Designing a minibinder against a DUF551 domain-containing protein

The target was a DUF551 domain-containing protein from Pseudomonadaceae, possibly one domain of a longer chain.

Target sequence: MSEWISVETALPSDEEGTVAVLTKENDVLTAWATYWSGARSDFACWTFPHPDDDDSVVTHWCRLPPLPKA

The binding site combined strand residues, including Trp32, Thr34 and Thr47, with loop residues such as Trp36 and Pro49. It also took in Pro51 and the acidic Asp14, Asp54 and Asp55.

Starting binder: NKRRRRLYILKTANSSFRKKVRKKLKKEGKDTSDGGIRAFMRKNKDKRKNFFLKFFKNQGIELSDEIYELVDEIVKIILKYDLDDDEFEEFFNQ

Co-folded model of the target and the binder:
């Protein structure tokens, strides 16, 4: 079962890719955790497909199901 | 069209990367002007390339040889002409 994970508890690994995120304003968006050293634990920020969302404060995330087959 | 979509993704990725570099430089007490950002990017070409590749991968696009070549070419053009976000869009919307 997918559950919302607090960013204070854990962050997704670099390999997790796009996840659902919950913002401080209770918006649900898609984003991915960005690390400066790739798979190393050097978290830089949350990255969003839309740059207008770059200032969003992420409080929780949850894993997305695998993408459906094309 | 496929080329237009790929360039839009890279424009977005470059804008996001520049913002992240500025934040990093500010945290480290370094030059956050355009000159400081450009210096960081010039020294860290691999980080920008990897960041661009992540934008494709995390939007469900396979990292084909064509994608790697496009990313490599775009990074070179941005560095050669010192393009900001508006200049990038103009350069590639022709």
């Amino acid at each position: 079962m997918s559950e919302w994970i607090s960013v204070e508890t854990a962050l997704p690994s670099d390999e997790e890719g796009t996840v659902a995120v919950l913002t401080k304003e209770n918006d649900v968006l898609t984003a991915w955790a960005t690390y400066w050293s790739g798979a190393r634990s050097d978290f830089a920020c949350w990255t969003f497909p839309h740059p207008d969302d770059d200032d969003s404060v992420v409080t929780h995330w949850c894993r997305l199901p695998p993408l459906p087959k094309a | 069209n496929k080329r237009r979509r790929r360039l839009y993704i890279l424009k977005t990725a470059n804008s996001s990367f520049r913002k992240k570099v500025r934040k990093k430089l500010k945290k480290e007490g370094k030059d956050t002007s355009d000159g400081g950002i450009r210096a960081f990017m010039r020294k860290n070409k691999d980080k920008r390339k990897n960041f661009f590749l992540k934008f494709f991968k995390n939007q469900g696009i396979e990292l084909s040889d064509e994608i790697y070549e496009l990313v490599d070419e775009i990074v070179k053009i941005i560095l050669k002409y010192d393009l900001d976000d508006d200049e990038f869009e103009e350069f590639f919307n022709q």

This 94-residue minibinder met the site mainly through helices 1 and 3. Every replacement was in the binder, and each trial was compared with the reference, the best design up to that point. All structures and changes in binding came from computation, and none was measured.

Trial 1. The pair p.Tyr8Gln/p.Asn58Asp was predicted to be severely damaging. Tyr8, in helix 1, had no steady target contact, while Asn58, in helix 3, lay against target Gly17 and Trp32 and made a backbone hydrogen bond to target Thr18. The variant could not be placed reliably. A new negative charge near an acidic part of the site may have been unwelcome.

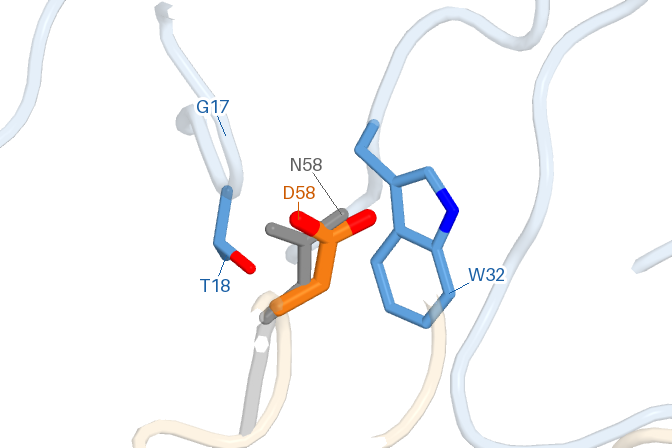
The p.Asn58Asp replacement, overlaid on the reference pose near target Gly17, Thr18 and Trp32, with the old side chain gray, the new one orange and target residues blue. Throughout, dashed lines are the polar contacts of just the one model drawn; the text follows the consensus of the predictions, so the two can differ.

Trial 2. With p.Tyr8His/p.Lys20Arg, predicted affinity fell. Lys20, in helix 1, had rested on target Trp36, Cys45 and Thr47. Arginine kept the charge but brought a broader tip, which perhaps fitted less well. Without a trustworthy pose, the cause remained open.

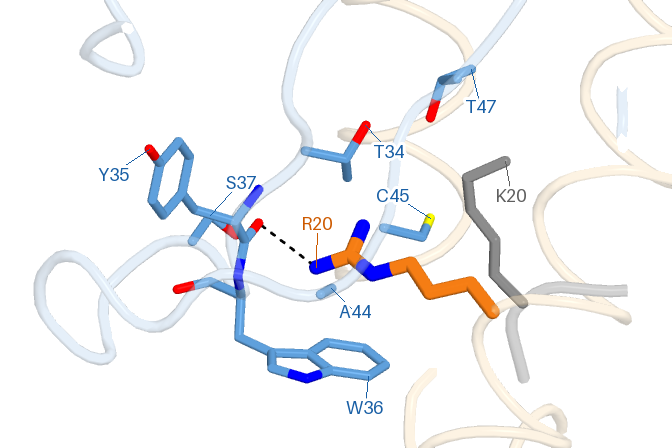
Binder p.Lys20Arg beside target Trp36, Cys45 and Thr47.

Trial 3. The combination p.Lys23Asn/p.Asn58Tyr was predicted to be tolerated, and the reference stayed. In helix 1, position 23 gave up its salt bridge to target Asp55. Tyr58 kept the contacts of asparagine and added a hydrogen bond to the backbone of target Asp14, while binder Lys20 and Gln59 gained packing. Gains and losses may have cancelled.

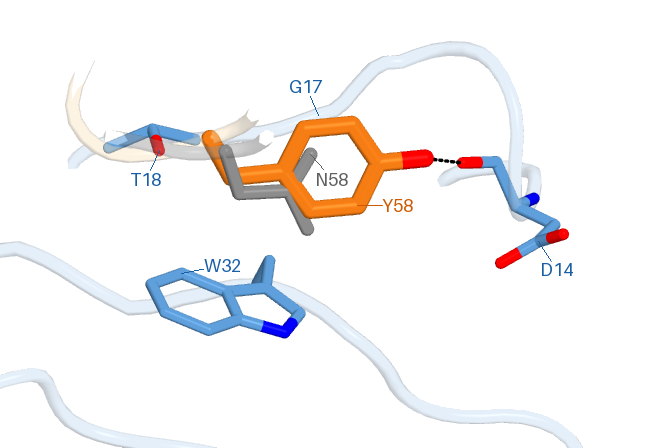
Binder p.Asn58Tyr with target Asp14, Gly17, Thr18 and Trp32.

Trial 4. For p.Ser16His/p.Lys47Tyr, the predicted effect was negative. Ser16, in helix 1, had only grazed target Thr47 and Asp54, and Lys47, in helix 3, had leaned on target Trp36. The new rings might have crowded the interface, but the model was too uncertain to tell.

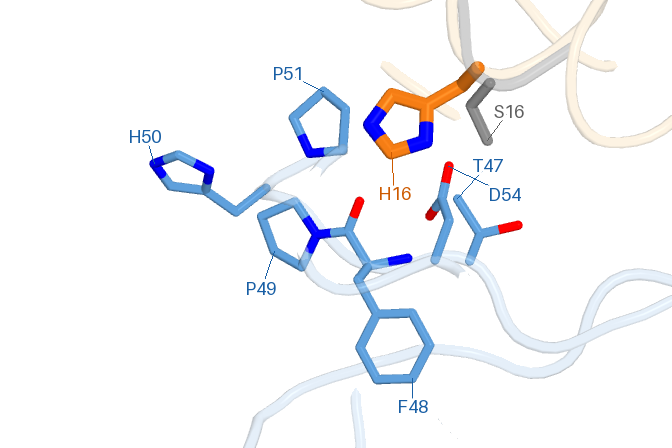
Binder p.Ser16His near target Thr47, Pro51 and Asp54.

Trial 5. The variant p.Phe51Glu/p.Phe55Ile ranked far lower. In helix 3, Phe51 had covered target Thr34, and Phe55 had packed against target Trp32 and Thr47. No dependable pose emerged. Trading these rings for a charge and a smaller, branched side chain probably removed useful nonpolar surface.

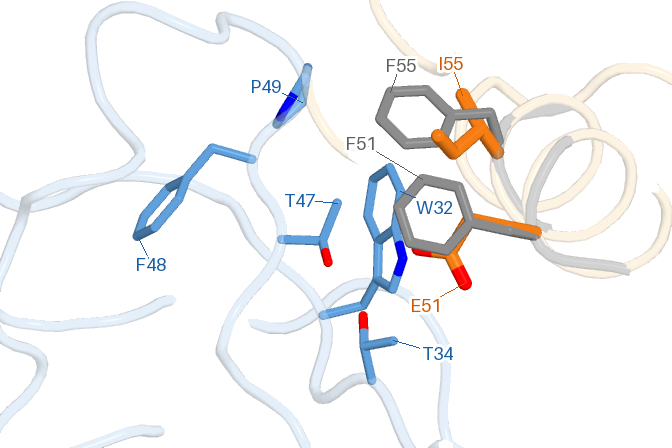
Binder p.Phe51Glu/p.Phe55Ile overlaid on the reference pose near target Trp32, Thr34 and Thr47.

Trial 6. Predicted affinity rose sharply with p.Ser15Ile/p.Lys20Met, which became the reference. Ser15, in helix 1, had made no steady contact, whereas isoleucine reached target Pro51. Met20 retained target Trp36 and Cys45 and exchanged Thr47 for Thr34 and Ala44. Binder Phe55 also gained target Pro49. Methionine offers much of lysine's reach without a charge to bury, so better hydrophobic packing was a plausible explanation, though the credit belonged to the pair.

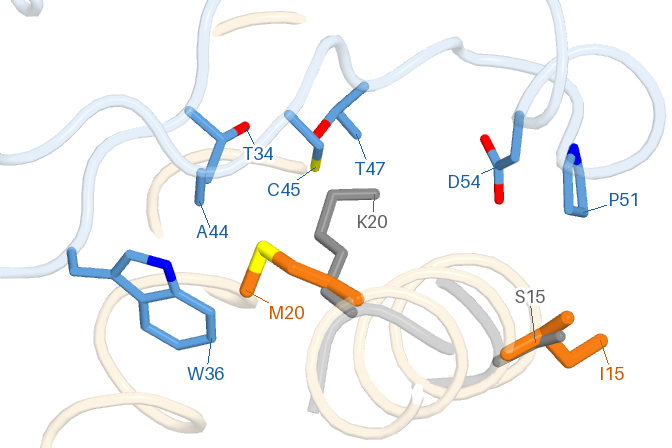
Binder p.Ser15Ile/p.Lys20Met with target Thr34, Trp36, Ala44, Cys45 and Pro51.

Trial 7. Next, p.Phe40His/p.Lys54Glu was predicted to be damaging. Phe40, in helix 2, had packed against target Trp36, which histidine hardly reached. Lys54, in helix 3, had formed a salt bridge with target Asp14 and a hydrogen bond to its backbone. Glutamate lost both and may have been repelled. Binder Phe55 and Asn58 also lost some packing.

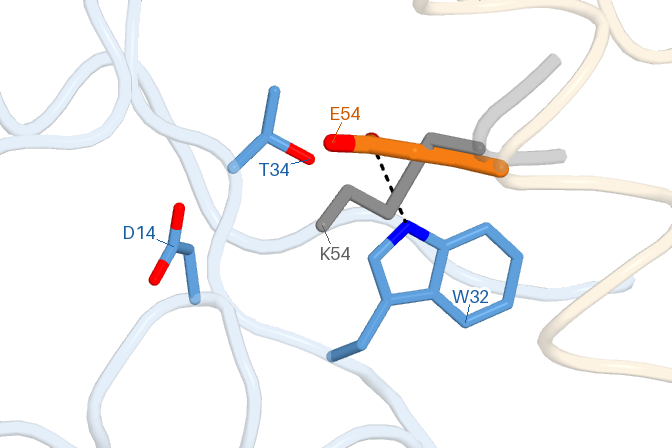
Binder p.Lys54Glu near target Asp14, Trp32 and Thr34.

Trial 8. The predicted effect of p.Phe51Leu/p.Gln59Asn was strongly negative. Phe51 had spanned target Thr34 and Thr47, while Gln59, in helix 3, had brushed target Pro49. Both new side chains were smaller and possibly fell short, although there was no reliable pose to confirm it.

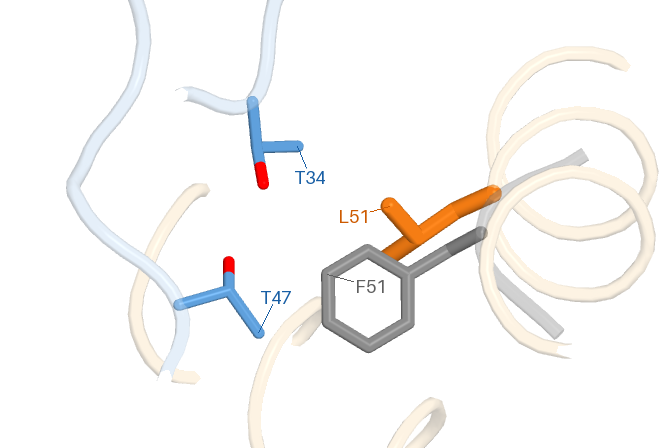
Binder p.Phe51Leu beside target Thr34 and Thr47.

Trial 9. The pair p.Thr12Asn/p.Arg48Ala was predicted to be advantageous and was carried forward as the new reference. In helix 1, Asn12 lay against target Pro51, just as threonine had. Position 48, in helix 3, had no steady target contact before or after, and binder Lys47 lost its packing on target Trp36. The contacts did not explain the gain.

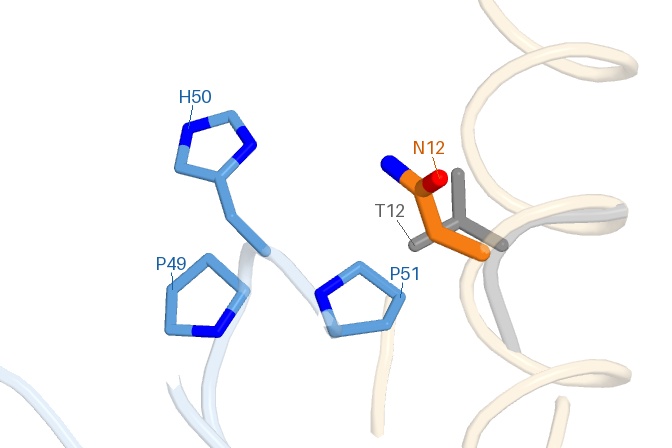
Binder p.Thr12Asn beside target Pro49, His50 and Pro51.

Trial 10. With p.Lys27Ala/p.Asp46Ala, predicted affinity was essentially unchanged, and neither replacement was kept. These positions, in helices 1 and 3, made no lasting contact with the target in either form, which probably explained why their charges were dispensable.

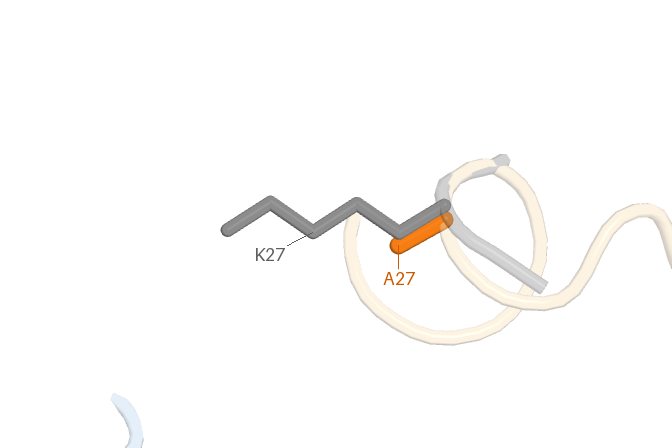
Binder p.Lys27Ala, with no target residue close enough to draw.

Trial 11. The variant p.Phe51Met/p.Lys54Arg ranked lower. Arginine preserved the salt bridge and hydrogen bond to target Asp14, and binder Lys47 regained target Trp36. Methionine, however, only skimmed target Thr34 and Thr47, making the missing phenyl ring the likelier cause.

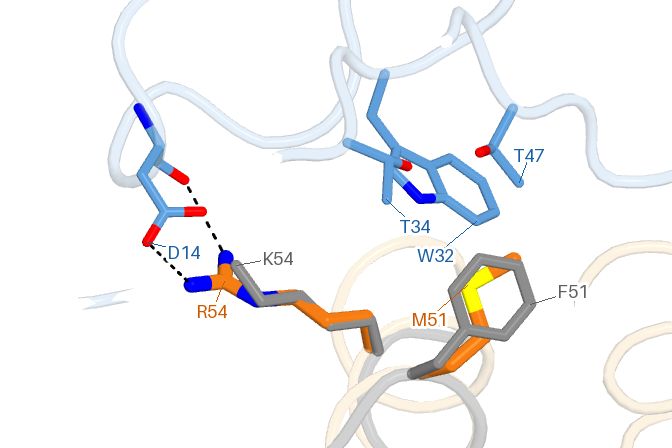
Binder p.Phe51Met/p.Lys54Arg with target Asp14, Trp32, Thr34 and Thr47.

Trial 12. Predicted affinity dropped steeply with p.Ile15Leu/p.Val21Phe. Leucine still met target Pro51, and Phe21, in helix 1, packed against target Trp36, which valine had scarcely reached. Binder Asn12 gained a hydrogen bond to the backbone of target Pro49. Yet binder Lys19 lost its salt bridge to target Asp54, and Met20 and Phe51 lost some packing. The altered shapes may have shifted helix 1.

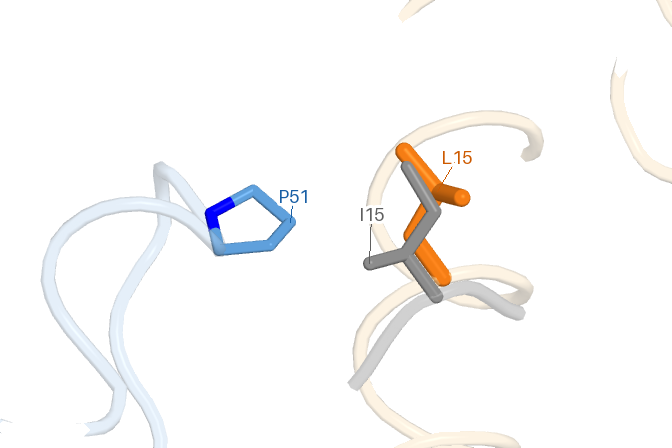
Binder p.Ile15Leu beside target Pro51.

Trial 13. For p.Lys23His/p.Phe51Trp, the predicted damage was large. Histidine lost the salt bridge to target Asp55, and tryptophan, despite its size, made only marginal contact with target Thr34 and Thr47. Binder Lys54 gained contacts, but the Lys19 salt bridge and some Met20 packing disappeared. Since losing Lys23 had been tolerated in trial 3, a poor fit at position 51 seemed more likely.

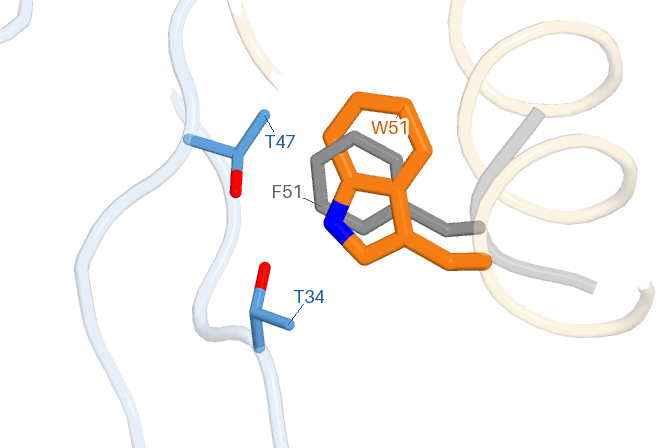
Binder p.Phe51Trp beside target Thr34 and Thr47.

Trial 14. The combination p.Tyr8Ser/p.Phe51Leu had a negative predicted effect. Serine lost tyrosine's faint contact with target His50. Leucine left target Thr47 and only grazed Thr34, again suggesting that phenylalanine suited the two threonines better.

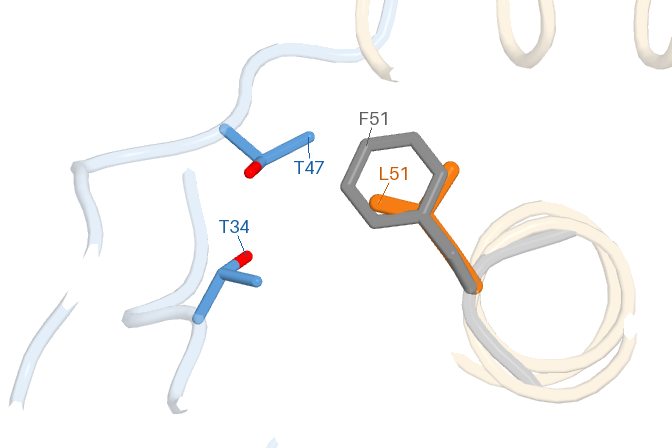
Binder p.Phe51Leu near target Thr34 and Thr47.

Trial 15. With p.Ser16Arg/p.Met20Ala, the design ranked much lower. Ser16 had hydrogen-bonded to target Asp54. Arginine formed a salt bridge there and hydrogen bonds to the backbone of target Phe48, Pro49 and His50. However, binder Asn12, Ile15 and Lys19 lost their contacts with target Pro51, and Ala20 retained only target Trp36. The new polar bonds and extra packing around that tryptophan apparently could not offset these losses.

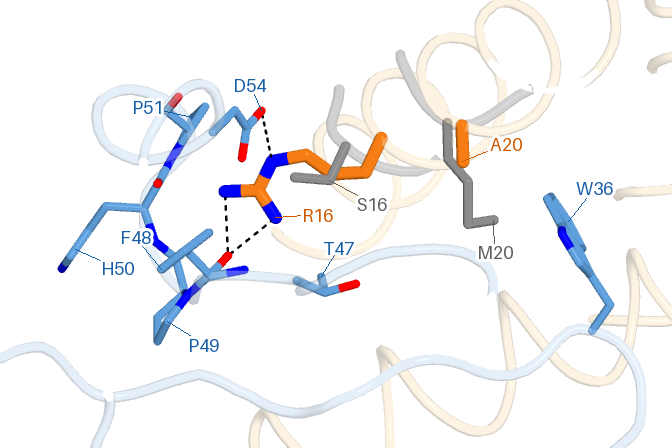
Binder p.Ser16Arg/p.Met20Ala with target Trp36, Phe48, Pro49, His50, Pro51 and Asp54.

Trial 16. The pair p.Lys54Ile/p.Phe55Ile was predicted to be highly damaging. Ile54 could form neither of lysine's bonds to target Asp14, and Ile55 kept target Trp32 but lost Thr47 and Pro49. Helix 3 thus gave up both charge pairing and packing, and either could have mattered.

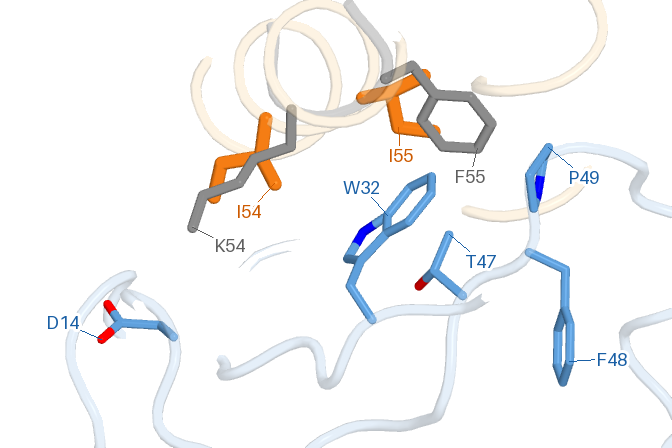
Binder p.Lys54Ile/p.Phe55Ile with target Asp14, Trp32, Thr47 and Pro49.

Trial 17. The variant p.Phe40Trp/p.Lys47His ranked level with the reference, which was retained. Trp40 kept phenylalanine's packing on target Trp36. Where Lys47 had hardly reached that residue, histidine packed against it and target Ser37 and hydrogen-bonded to the Trp36 backbone. Binder Asn12 and Lys54 also gained bonds, perhaps balancing the loss of the Lys19 salt bridge and some Met20 packing.

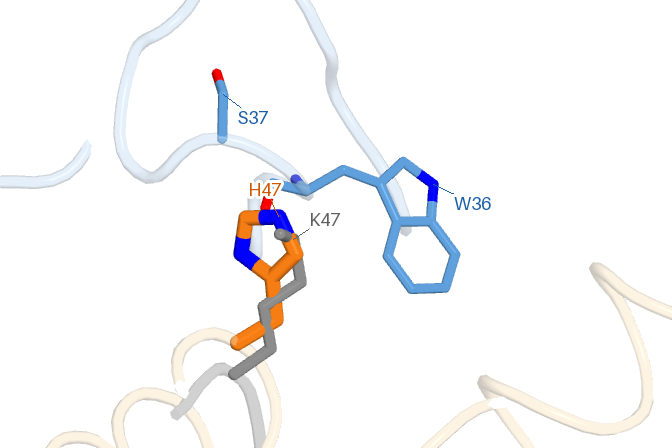
Binder p.Lys47His beside target Trp36 and Ser37.

Trial 18. Predicted affinity fell heavily with p.Met20Tyr/p.Asn58Phe. Met20 had nestled among target Thr34, Trp36, Ala44 and Cys45, and Asn58 had lain by target Gly17, Thr18 and Trp32. The variant had no credible pose. Because a ring at position 58 had been tolerated in trial 3, tyrosine's rigid bulk at position 20 was the stronger suspect, though phenylalanine also lacked the hydroxyl of Tyr58.

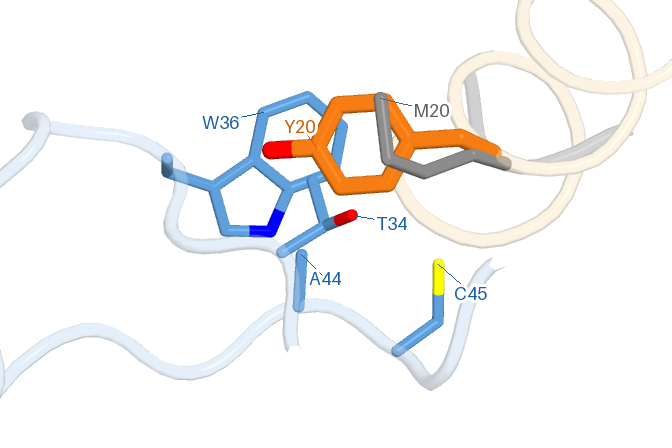
Binder p.Met20Tyr overlaid on the reference pose near target Thr34, Trp36, Ala44 and Cys45.

The best design overall came from trial 9 and carried p.Thr12Asn/p.Ser15Ile/p.Lys20Met/p.Arg48Ala. It ranked far above the start, with a confidently predicted interface.

Final binder: NKRRRRLYILKNANISFRKMVRKKLKKEGKDTSDGGIRAFMRKNKDKAKNFFLKFFKNQGIELSDEIYELVDEIVKIILKYDLDDDEFEEFFNQ

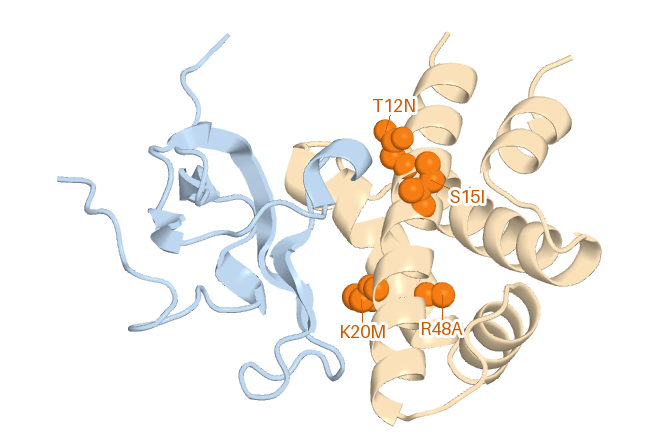
The final complex, with the target pale blue, the binder pale orange and side chains that differ from the start as orange spheres.

What did this target want from a binder? Replacements always came in pairs, so preferences at single positions remained inferences. In helix 1, the predictions favored a flexible, nonpolar methionine at position 20, among target Thr34, Trp36, Ala44 and Cys45, together with isoleucine at position 15 against target Pro51. In helix 3, they favored phenylalanines at positions 51 and 55, covering target Trp32, Thr34, Thr47 and Pro49, and a positive charge at position 54 facing target Asp14. Around this core, binder Ser16 and Lys19 engaged target Asp54, Lys23 paired with target Asp55, and a large aromatic at position 40 met target Trp36.

The predictions argued against replacing either phenylalanine in that core, putting alanine, arginine or tyrosine at position 20, enlarging Ser16, or introducing acids at positions 54 and 58. Above all, they favored side chains that fitted the site while leaving the neighboring packing intact.